User: I'm working from two sequences. The first is the target, a DUF1617 family protein from Bacillaceae: MKIAIENGKLVGCISVLEKLQIKGLKSIHRTRLANILIENLKRVSKEEEQLKKDHSKKDEKGEAIVIDGKYDVEDMDALKEDMDKFLKETVVIEGGDSPVFLKSVKQSLEESEVEWVGKESYDYAYLYEAFENSENPKEENK
The second is the starting binder, a nanobody, and the first parent sequence: DVQLQESGGGLVQAGGSLRLSCAASGSLDDMDIVGWWRQAPGKEREFVARILLGKWPALADSVKGRFTISIDSAENTLALQMNRLKPEDTAVYYCFAFDGGEYWGQGTQVTVSS

Co-folded model of the target and the binder:
Amino acid sequence: MKIAIENGKLVGCISVLEKLQIKGLKSIHRTRLANILIENLKRVSKEEEQLKKDHSKKDEKGEAIVIDGKYDVEDMDALKEDMDKFLKETVVIEGGDSPVFLKSVKQSLEESEVEWVGKESYDYAYLYEAFENSENPKEENK
Amino acid sequence: DVQLQESGGGLVQAGGSLRLSCAASGSLDDMDIVGWWRQAPGKEREFVARILLGKWPALADSVKGRFTISIDSAENTLALQMNRLKPEDTAVYYCFAFDGGEYWGQGTQVTVSS
Repeated sequence: MKIAIENGKLVGCISVLEKLQIKGLKSIHRTRLANILIENLKRVSKEEEQLKKDHSKKDEKGEAIVIDGKYDVEDMDALKEDMDKFLKETVVIEGGDSPVFLKSVKQSLEESEVEWVGKESYDYAYLYEAFENSENPKEENK
Repeated sequence: DVQLQESGGGLVQAGGSLRLSCAASGSLDDMDIVGWWRQAPGKEREFVARILLGKWPALADSVKGRFTISIDSAENTLALQMNRLKPEDTAVYYCFAFDGGEYWGQGTQVTVSS
């Protein structure tokens, strides 16, 4: 089982996992997935920062110029285009030698009695679809 | 190991406010997650609020609009401002930190009388 999560969805997925009201082995499996997502979010956050720097005007030392705590972006439309593509890129999570923990988390999502409201309901649906897509690929074959 | 020490708990009437504080022996800015969980008698610990990677706060639905979570990097303390307290907020409140391992404080009692 493999799940793919867009860079821009990592925070929402982590939040959904945090709210699951589970304990014991199910909680260990949920925490294992959450840790994988957090480690990816660390990398994504650094890459996002670098993307902003790359689009920023540079000073005489080649460092990105900061005005009032914000990068002085040379071409905002170019940054937005790159950022949109970057946030749509996915992280692939695999169960390694044993897919048991991913199946355990999917079951916890299905069995959850949490009332997901507002933005959280969209985050829950996104994460659940990531599991559904791993079992029923959307790939358009004949 | 990170050691966590809560303070600021007590007895308050419904509608009142309290501010909880958590001092840490290690840098809270180096933690992946810092937050607050609570446990009422006979119930499981439940999520209250956390800050993810120092950038993304989240609060339980039951406390949104009433509670605010913050880090004071200069003092290396985590705070929970609790406003418009209700009797159902009565619990032991635990400071929590995570860096791959979990660190818990000893807890501070919050009692809200009707």
Where does the nanobody sit?

Model: On a mostly helical face of the target. Target residues V11, I14, I38 and L41 offer a greasy surface, ringed by charged ones such as E18, K19, K42 and E120. In the binder, I33 (CDR1) and L52, L53 and W56 (CDR2) cover the greasy part, while F98 (CDR3) rests against target N35. Binder R50 pairs with target E18, and binder D32 with target K42. Numbers run sequentially along each chain, so they are not a standard antibody scheme. Both the structures and the binding outcomes discussed here are computed; nothing has been measured.

User: Take I33->S + L53->W, one replacement in CDR1 and one in CDR2. How does the mutant do?

Model: It scores far below the parent sequence, which stays in place. In the parent, I33 lies against target I38, and L53 against L41 and K42. The mutant's interface isn't modelled reliably enough to read new contacts. One plausible factor is that serine is too small and polar to replace isoleucine's greasy contact, but the pair can't be separated.

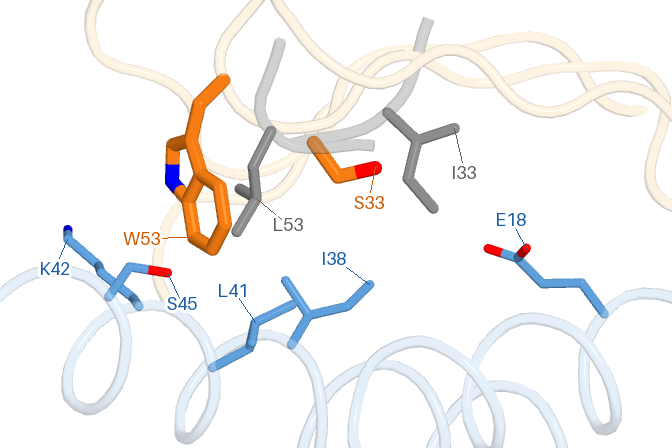
Close-up of I33->S + L53->W, with old side chains gray, new ones orange and target residues E18, I38, L41, K42 and S45 blue. The close-ups each come from a single predicted structure, whose polar contacts are dashed; the description keeps to bonds found in a majority of the models.

User: Now two neighbours in CDR2: L52->P + L53->Y?

Model: Predicted binding is greatly reduced, so the parent sequence is unchanged. L52 normally touches target I14, I38 and L41, next to L53 on L41 and K42. No trustworthy placement emerges for either new side chain. Proline restricts the backbone and is smaller than leucine, which may disturb this stretch, though tyrosine at 53 could be equally to blame.

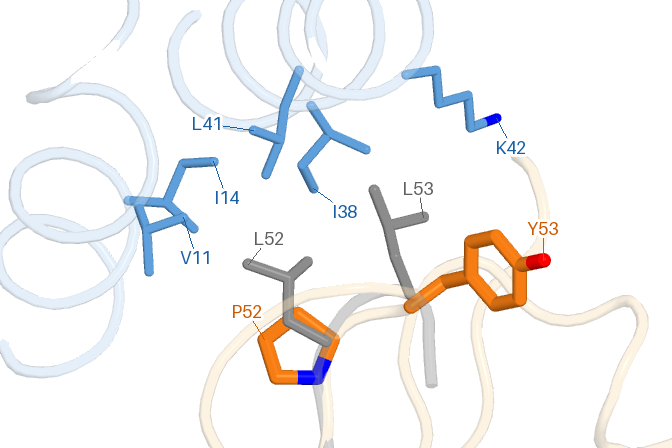
L52->P + L53->Y laid onto the earlier design's pose, near target residues V11, I14, I38, L41 and K42.

User: What about W56->Y + F98->L, in CDR2 and CDR3?

Model: This mutant scores above the parent sequence and becomes the new parent. Y56 keeps the contacts W56 had with target V11 and L41. L98 touches T31, N35 and I38 only lightly, where F98 had packed against N35. Elsewhere, binder F47 now rests on target K19, L52 also reaches V11, and the backbone of G100 hydrogen-bonds to N35. Perhaps the smaller side chains allow a closer fit, but the gain belongs to the pair.

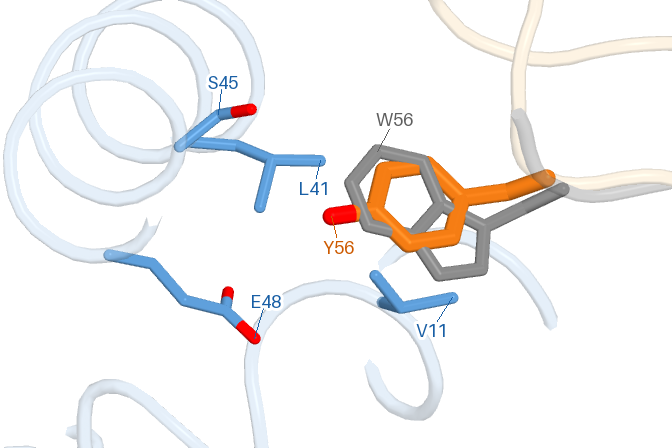
Close-up of W56->Y, with target residues V11, L41, S45 and E48.

User: On that new parent, try I33->F + L59->F. Position 59 is at the end of CDR2.

Model: The mutant is predicted to bind much more weakly, and the parent sequence stays. Residue 59 has no steady target contact before or after. F33, however, leaves target I38 and lies against E18 instead, while F47 loses K19 and D61 comes near the like-charged E120. A likely cost is trading a greasy partner for a charged one, although a contribution from L59->F can't be excluded.

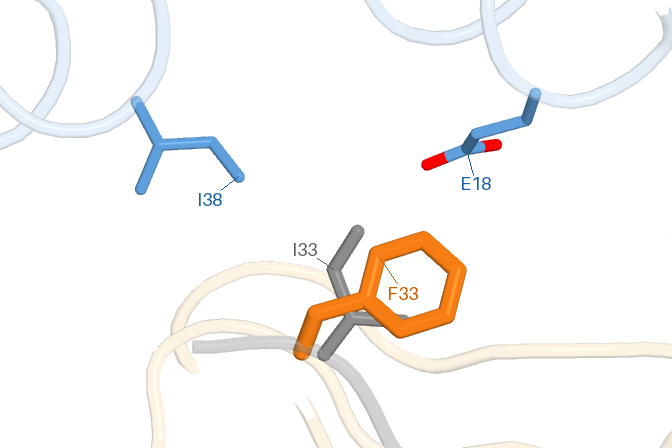
Close-up of I33->F, with target residues E18 and I38.

User: L53->I + K55->P, both in CDR2?

Model: Far below the parent sequence, so it isn't carried forward. L53 had covered target L41 and K42, and K55 had hydrogen-bonded to S45. The new side chains have no dependable modelled position. Proline at 55 can't supply lysine's charged, hydrogen-bonding side chain, which may matter; whether isoleucine at 53 also hurts is unclear.

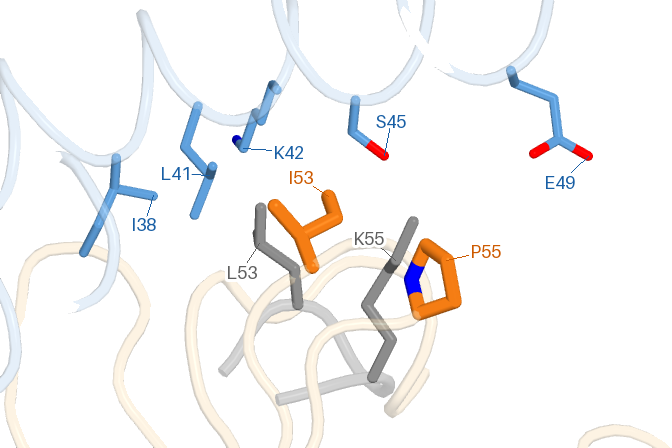
Close-up of L53->I + K55->P, with target residues I38, L41, K42, S45 and E49.

User: Next, L52->F + L98->Y, putting an aromatic ring in both CDR2 and CDR3.

Model: A large drop in predicted binding; the parent sequence holds. L52 touches V11, I14, I38 and L41 on the target, whereas L98 makes only light contact with T31, N35 and I38. The model gives no secure view of the mutant's contacts. Two bulkier rings may be hard to fit, but the contacts can't confirm it.

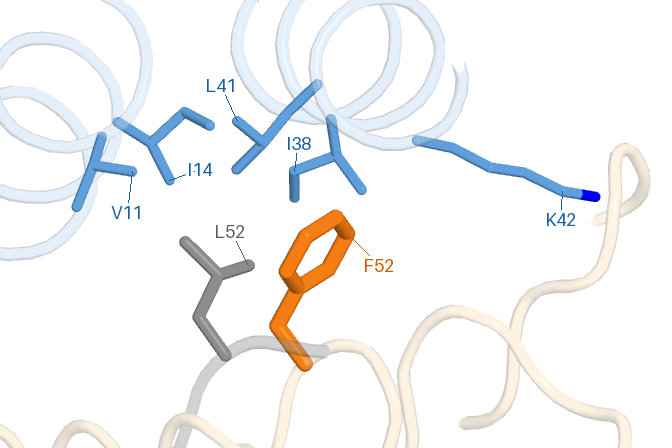
Close-up of L52->F, with target residues V11, I14, I38, L41 and K42.

User: And L52->Y + G100->L, again pairing CDR2 with CDR3?

Model: This mutant also scores far below the parent sequence, which remains. It replaces L52 in its greasy patch and G100, whose backbone hydrogen-bonds to target N35. Neither new residue can be placed with confidence. Tyrosine brings a polar hydroxyl into a patch that leucine fills with pure hydrocarbon, a possible reason, with the effect of leucine at 100 left unresolved.

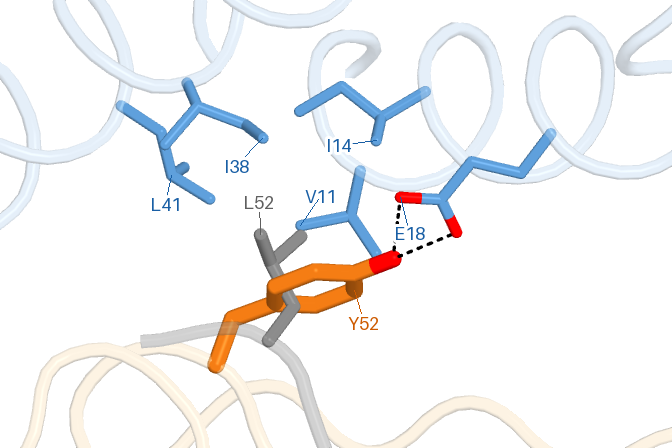
Close-up of L52->Y, with target residues V11, I14, E18, I38 and L41.

User: How about R50->N + Y56->R, which takes a positive charge from one CDR2 position and adds one at another?

Model: Predicted binding is reduced, plainly but less drastically than in the mutants just before it. The parent sequence stays. R50 forms a salt bridge with target E18 and a hydrogen bond to S15; N50 keeps only a hydrogen bond to E18. R56 hardly meets V11, L41 and S45, and L52 loses I14 and I38. I33 and W37 do gain contact with E18. The lost charge pairing probably counts, since asparagine is neutral.

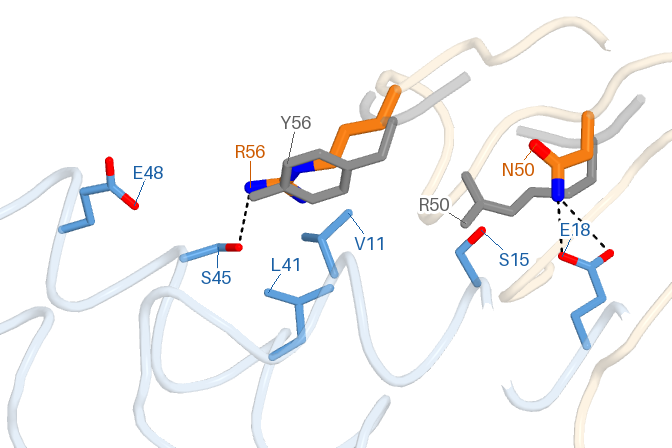
Close-up of R50->N + Y56->R, with target residues V11, S15, E18, L41, S45 and E48.

User: R50->Y + L52->M, also in CDR2?

Model: It scores below the parent sequence, again by a plain margin, and is dropped. Y50 still hydrogen-bonds to target S15 and lies against it, but the salt bridge with E18 is gone. M52 keeps V11, I14 and L41 while losing I38. Binder E102 also ends up near E18, another negative charge. Losing arginine's positive charge beside E18 is a reasonable explanation, with the methionine's share unknown.

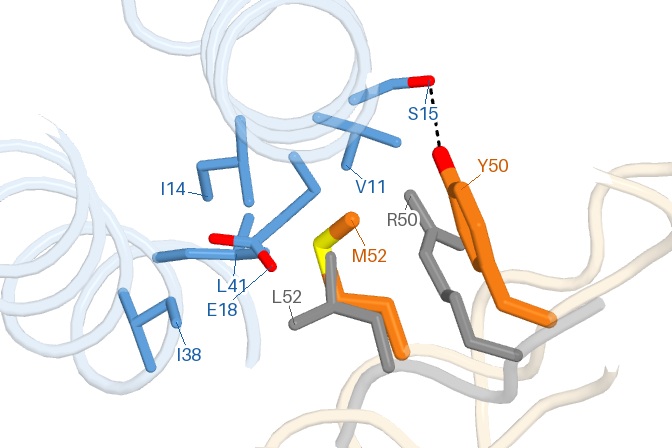
Close-up of R50->Y + L52->M, with target residues V11, I14, S15, E18, I38 and L41.

User: Y56->R + G100->Y?

Model: The mutant is predicted to bind much more weakly, so the parent sequence is kept. R56 does find partners: a salt bridge with target E48, a hydrogen bond to S45 and contact with V11. It gives up L41, though, and Y100 only grazes N35, without the backbone hydrogen bond G100 had made. The new charge pair apparently doesn't make up for what the two replacements cost.

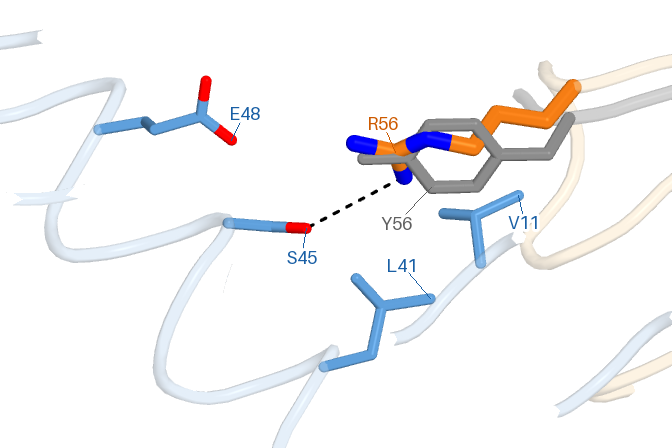
Close-up of Y56->R, with target residues V11, L41, S45 and E48.

User: Then I33->R + Y56->M, in CDR1 and CDR2?

Model: Predicted binding falls a long way, and the parent sequence stands. R33 gains a salt bridge with target E18 but leaves I38. M56 has only slight contact with V11, L41 and S45, compared with Y56's firmer hold on V11 and L41. L52 also loses I14, and the G100 hydrogen bond to N35 disappears. As an inference, a favourable charge pair is a poor exchange for this much lost contact.

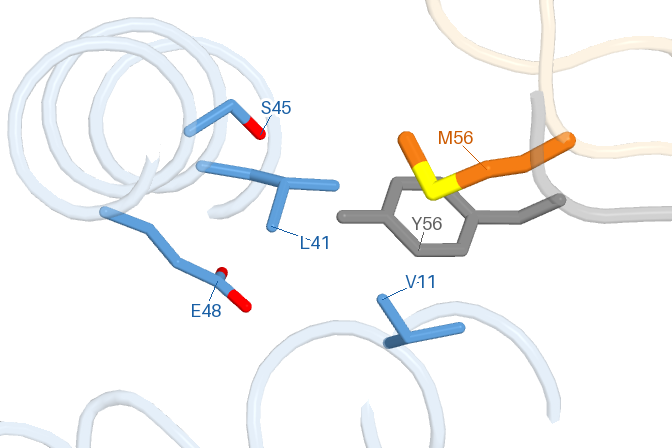
Close-up of Y56->M, with target residues V11, L41, S45 and E48.

User: L52->V + A58->R, where position 58 starts with no steady target contact?

Model: Far below the parent sequence, which is retained. R58 gains a salt bridge with target E18 and rests on S15, and D61 pairs with K19 while also nearing E120. But V52 just reaches L41, having lost V11, I14 and I38. The whole pose shifts, costing F47 its contact with K19, R50 its packing on E18 and G100 its hydrogen bond to N35. Valine is shorter than leucine, which may explain its poor reach, but the arginine could have driven the shift.

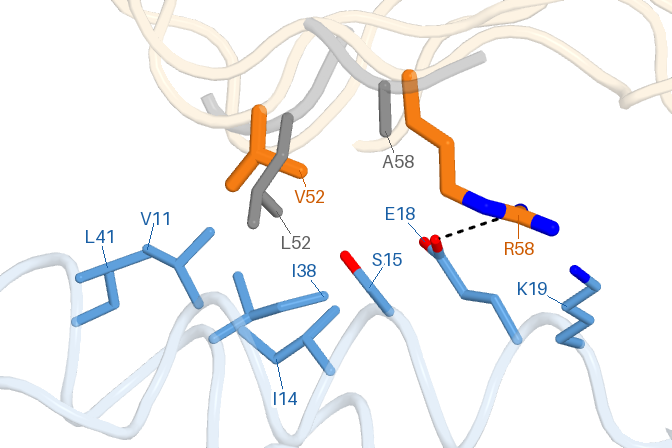
Close-up of L52->V + A58->R, with target residues V11, I14, S15, E18, K19, I38 and L41.

User: L53->F + G100->S?

Model: This is predicted to impair binding severely, leaving the parent sequence as it was. L53 had lain on target L41 and K42, and G100's backbone had bonded to N35. With the mutant's interface unresolved, the contacts don't explain the drop. Phenylalanine is bulkier than leucine and serine bulkier than glycine, so crowding is possible at either site.

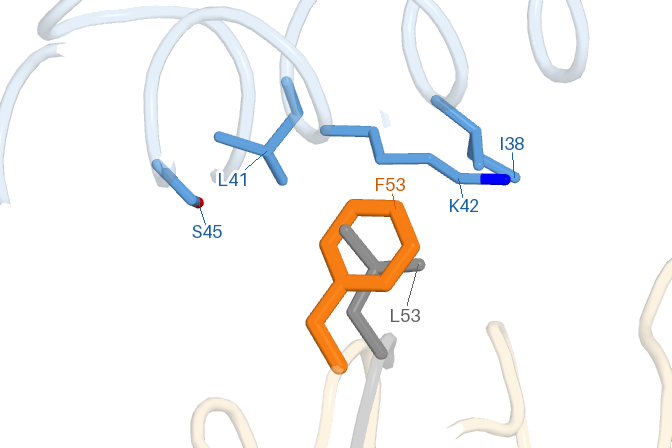
Close-up of L53->F, with target residues I38, L41, K42 and S45.

User: L53->Q + L98->G, both away from leucine?

Model: Predicted binding is much poorer, and the parent sequence remains. The replacements affect L53's contact with target L41 and K42 and L98's light touch on T31, N35 and I38. What they do instead can't be read from the model. Both remove greasy surface, glutamine by being polar and glycine by having no side chain to offer, which may be the problem.

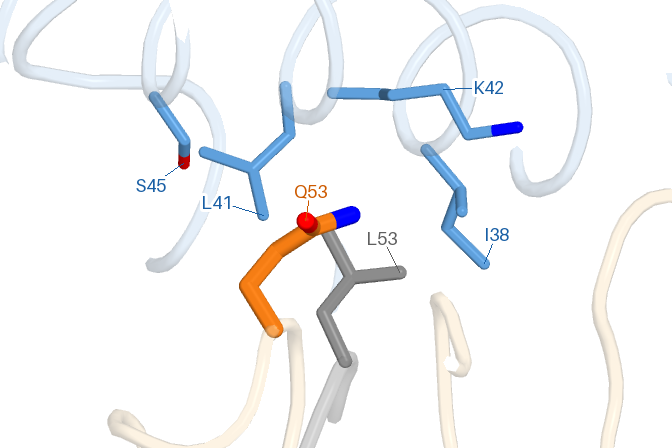
Close-up of L53->Q, with target residues I38, L41, K42 and S45.

User: L52->F + L98->D, with phenylalanine at 52 and a negative charge in CDR3?

Model: It scores far below the parent sequence and goes no further. L52's contacts with target V11, I14, I38 and L41 and L98's slight ones are both put at risk, and no reliable replacement contacts appear. Aspartate is charged where leucine was greasy, a likely handicap beside I38, but F52 is present too.

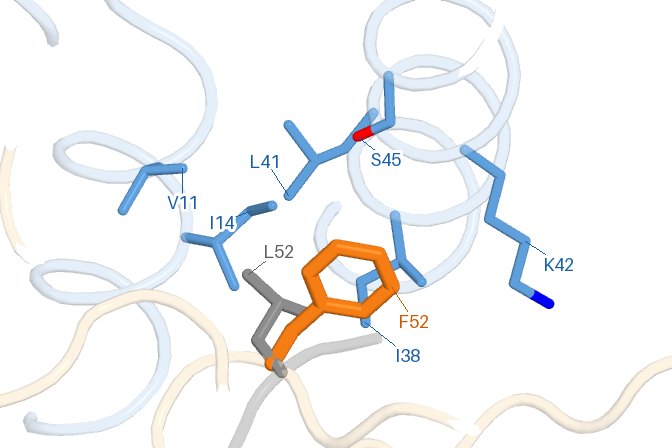
Close-up of L52->F, with target residues V11, I14, I38, L41, K42 and S45.

User: And L28->I + P57->I, in CDR1 and CDR2?

Model: Predicted binding is improved, and this mutant becomes the parent sequence. Neither position has a steady target contact before or after. The one recorded gain is binder W37 lying against target E18. That doesn't really explain the result; an indirect effect on loop shape is possible, and the two replacements can't be separated.

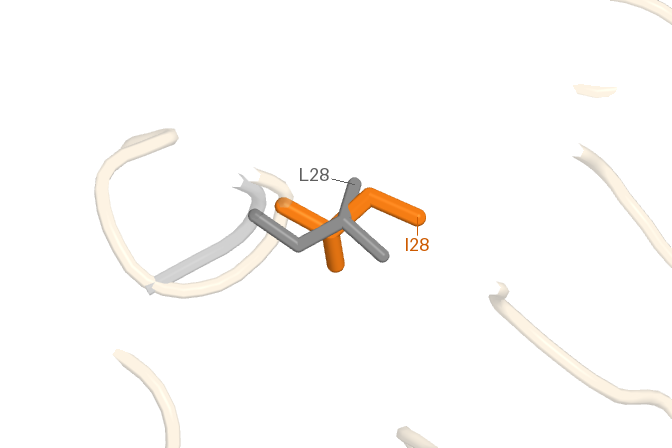
Close-up of L28->I, with no target residue close enough to be drawn.

User: Which design is best overall, then?

Model: The one carrying W56->Y, F98->L, L28->I and P57->I. It scores far above the starting design, and its modelled interface is confident. Its sequence is: DVQLQESGGGLVQAGGSLRLSCAASGSIDDMDIVGWWRQAPGKEREFVARILLGKYIALADSVKGRFTISIDSAENTLALQMNRLKPEDTAVYYCFALDGGEYWGQGTQVTVSS
In it, binder Y56 touches target V11 and L41 and hydrogen-bonds to S45, while E102 hydrogen-bonds to T31.

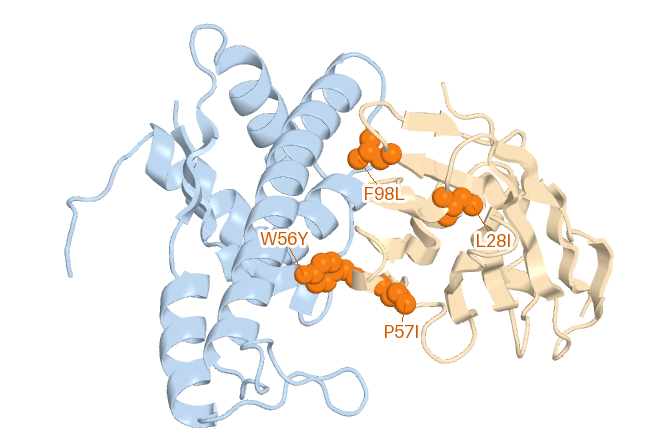
The whole final complex, target pale blue and binder pale orange, with the side chains that differ from the start shown as orange spheres.

User: So what does this target want from a binder?

Model: The predictions favor a greasy centre with charges matched around it. At 52 and 53, leucine suits the patch formed by target I14, I38, L41 and the carbon chain of K42; every replacement tried there scores lower, though always alongside a second change. At 33, isoleucine on I38 is favored over serine, phenylalanine or arginine, with the same caution.

At 56, an aromatic residue seems to suit V11 and L41. Tyrosine is in the best design, while arginine and methionine appear only in weaker mutants. At 50, arginine answers E18's negative charge, and both neutral replacements score lower. D32 pairs with K42 throughout but was never varied, so its importance is untested.

In CDR3, keep glycine at 100, where its backbone can bond to N35, and leucine at 98, though its contacts are light and its own contribution is unproven. Isoleucine at 28 and 57 is favored only as a pair, for reasons the contacts don't show.

What to avoid is giving up greasy contact to gain a salt bridge. Arginine at 33, 56 or 58 finds an acidic partner in some mutants, yet each of those mutants is predicted to bind more weakly. Proline at 52 or 55 is also disfavored, as far as paired replacements can tell.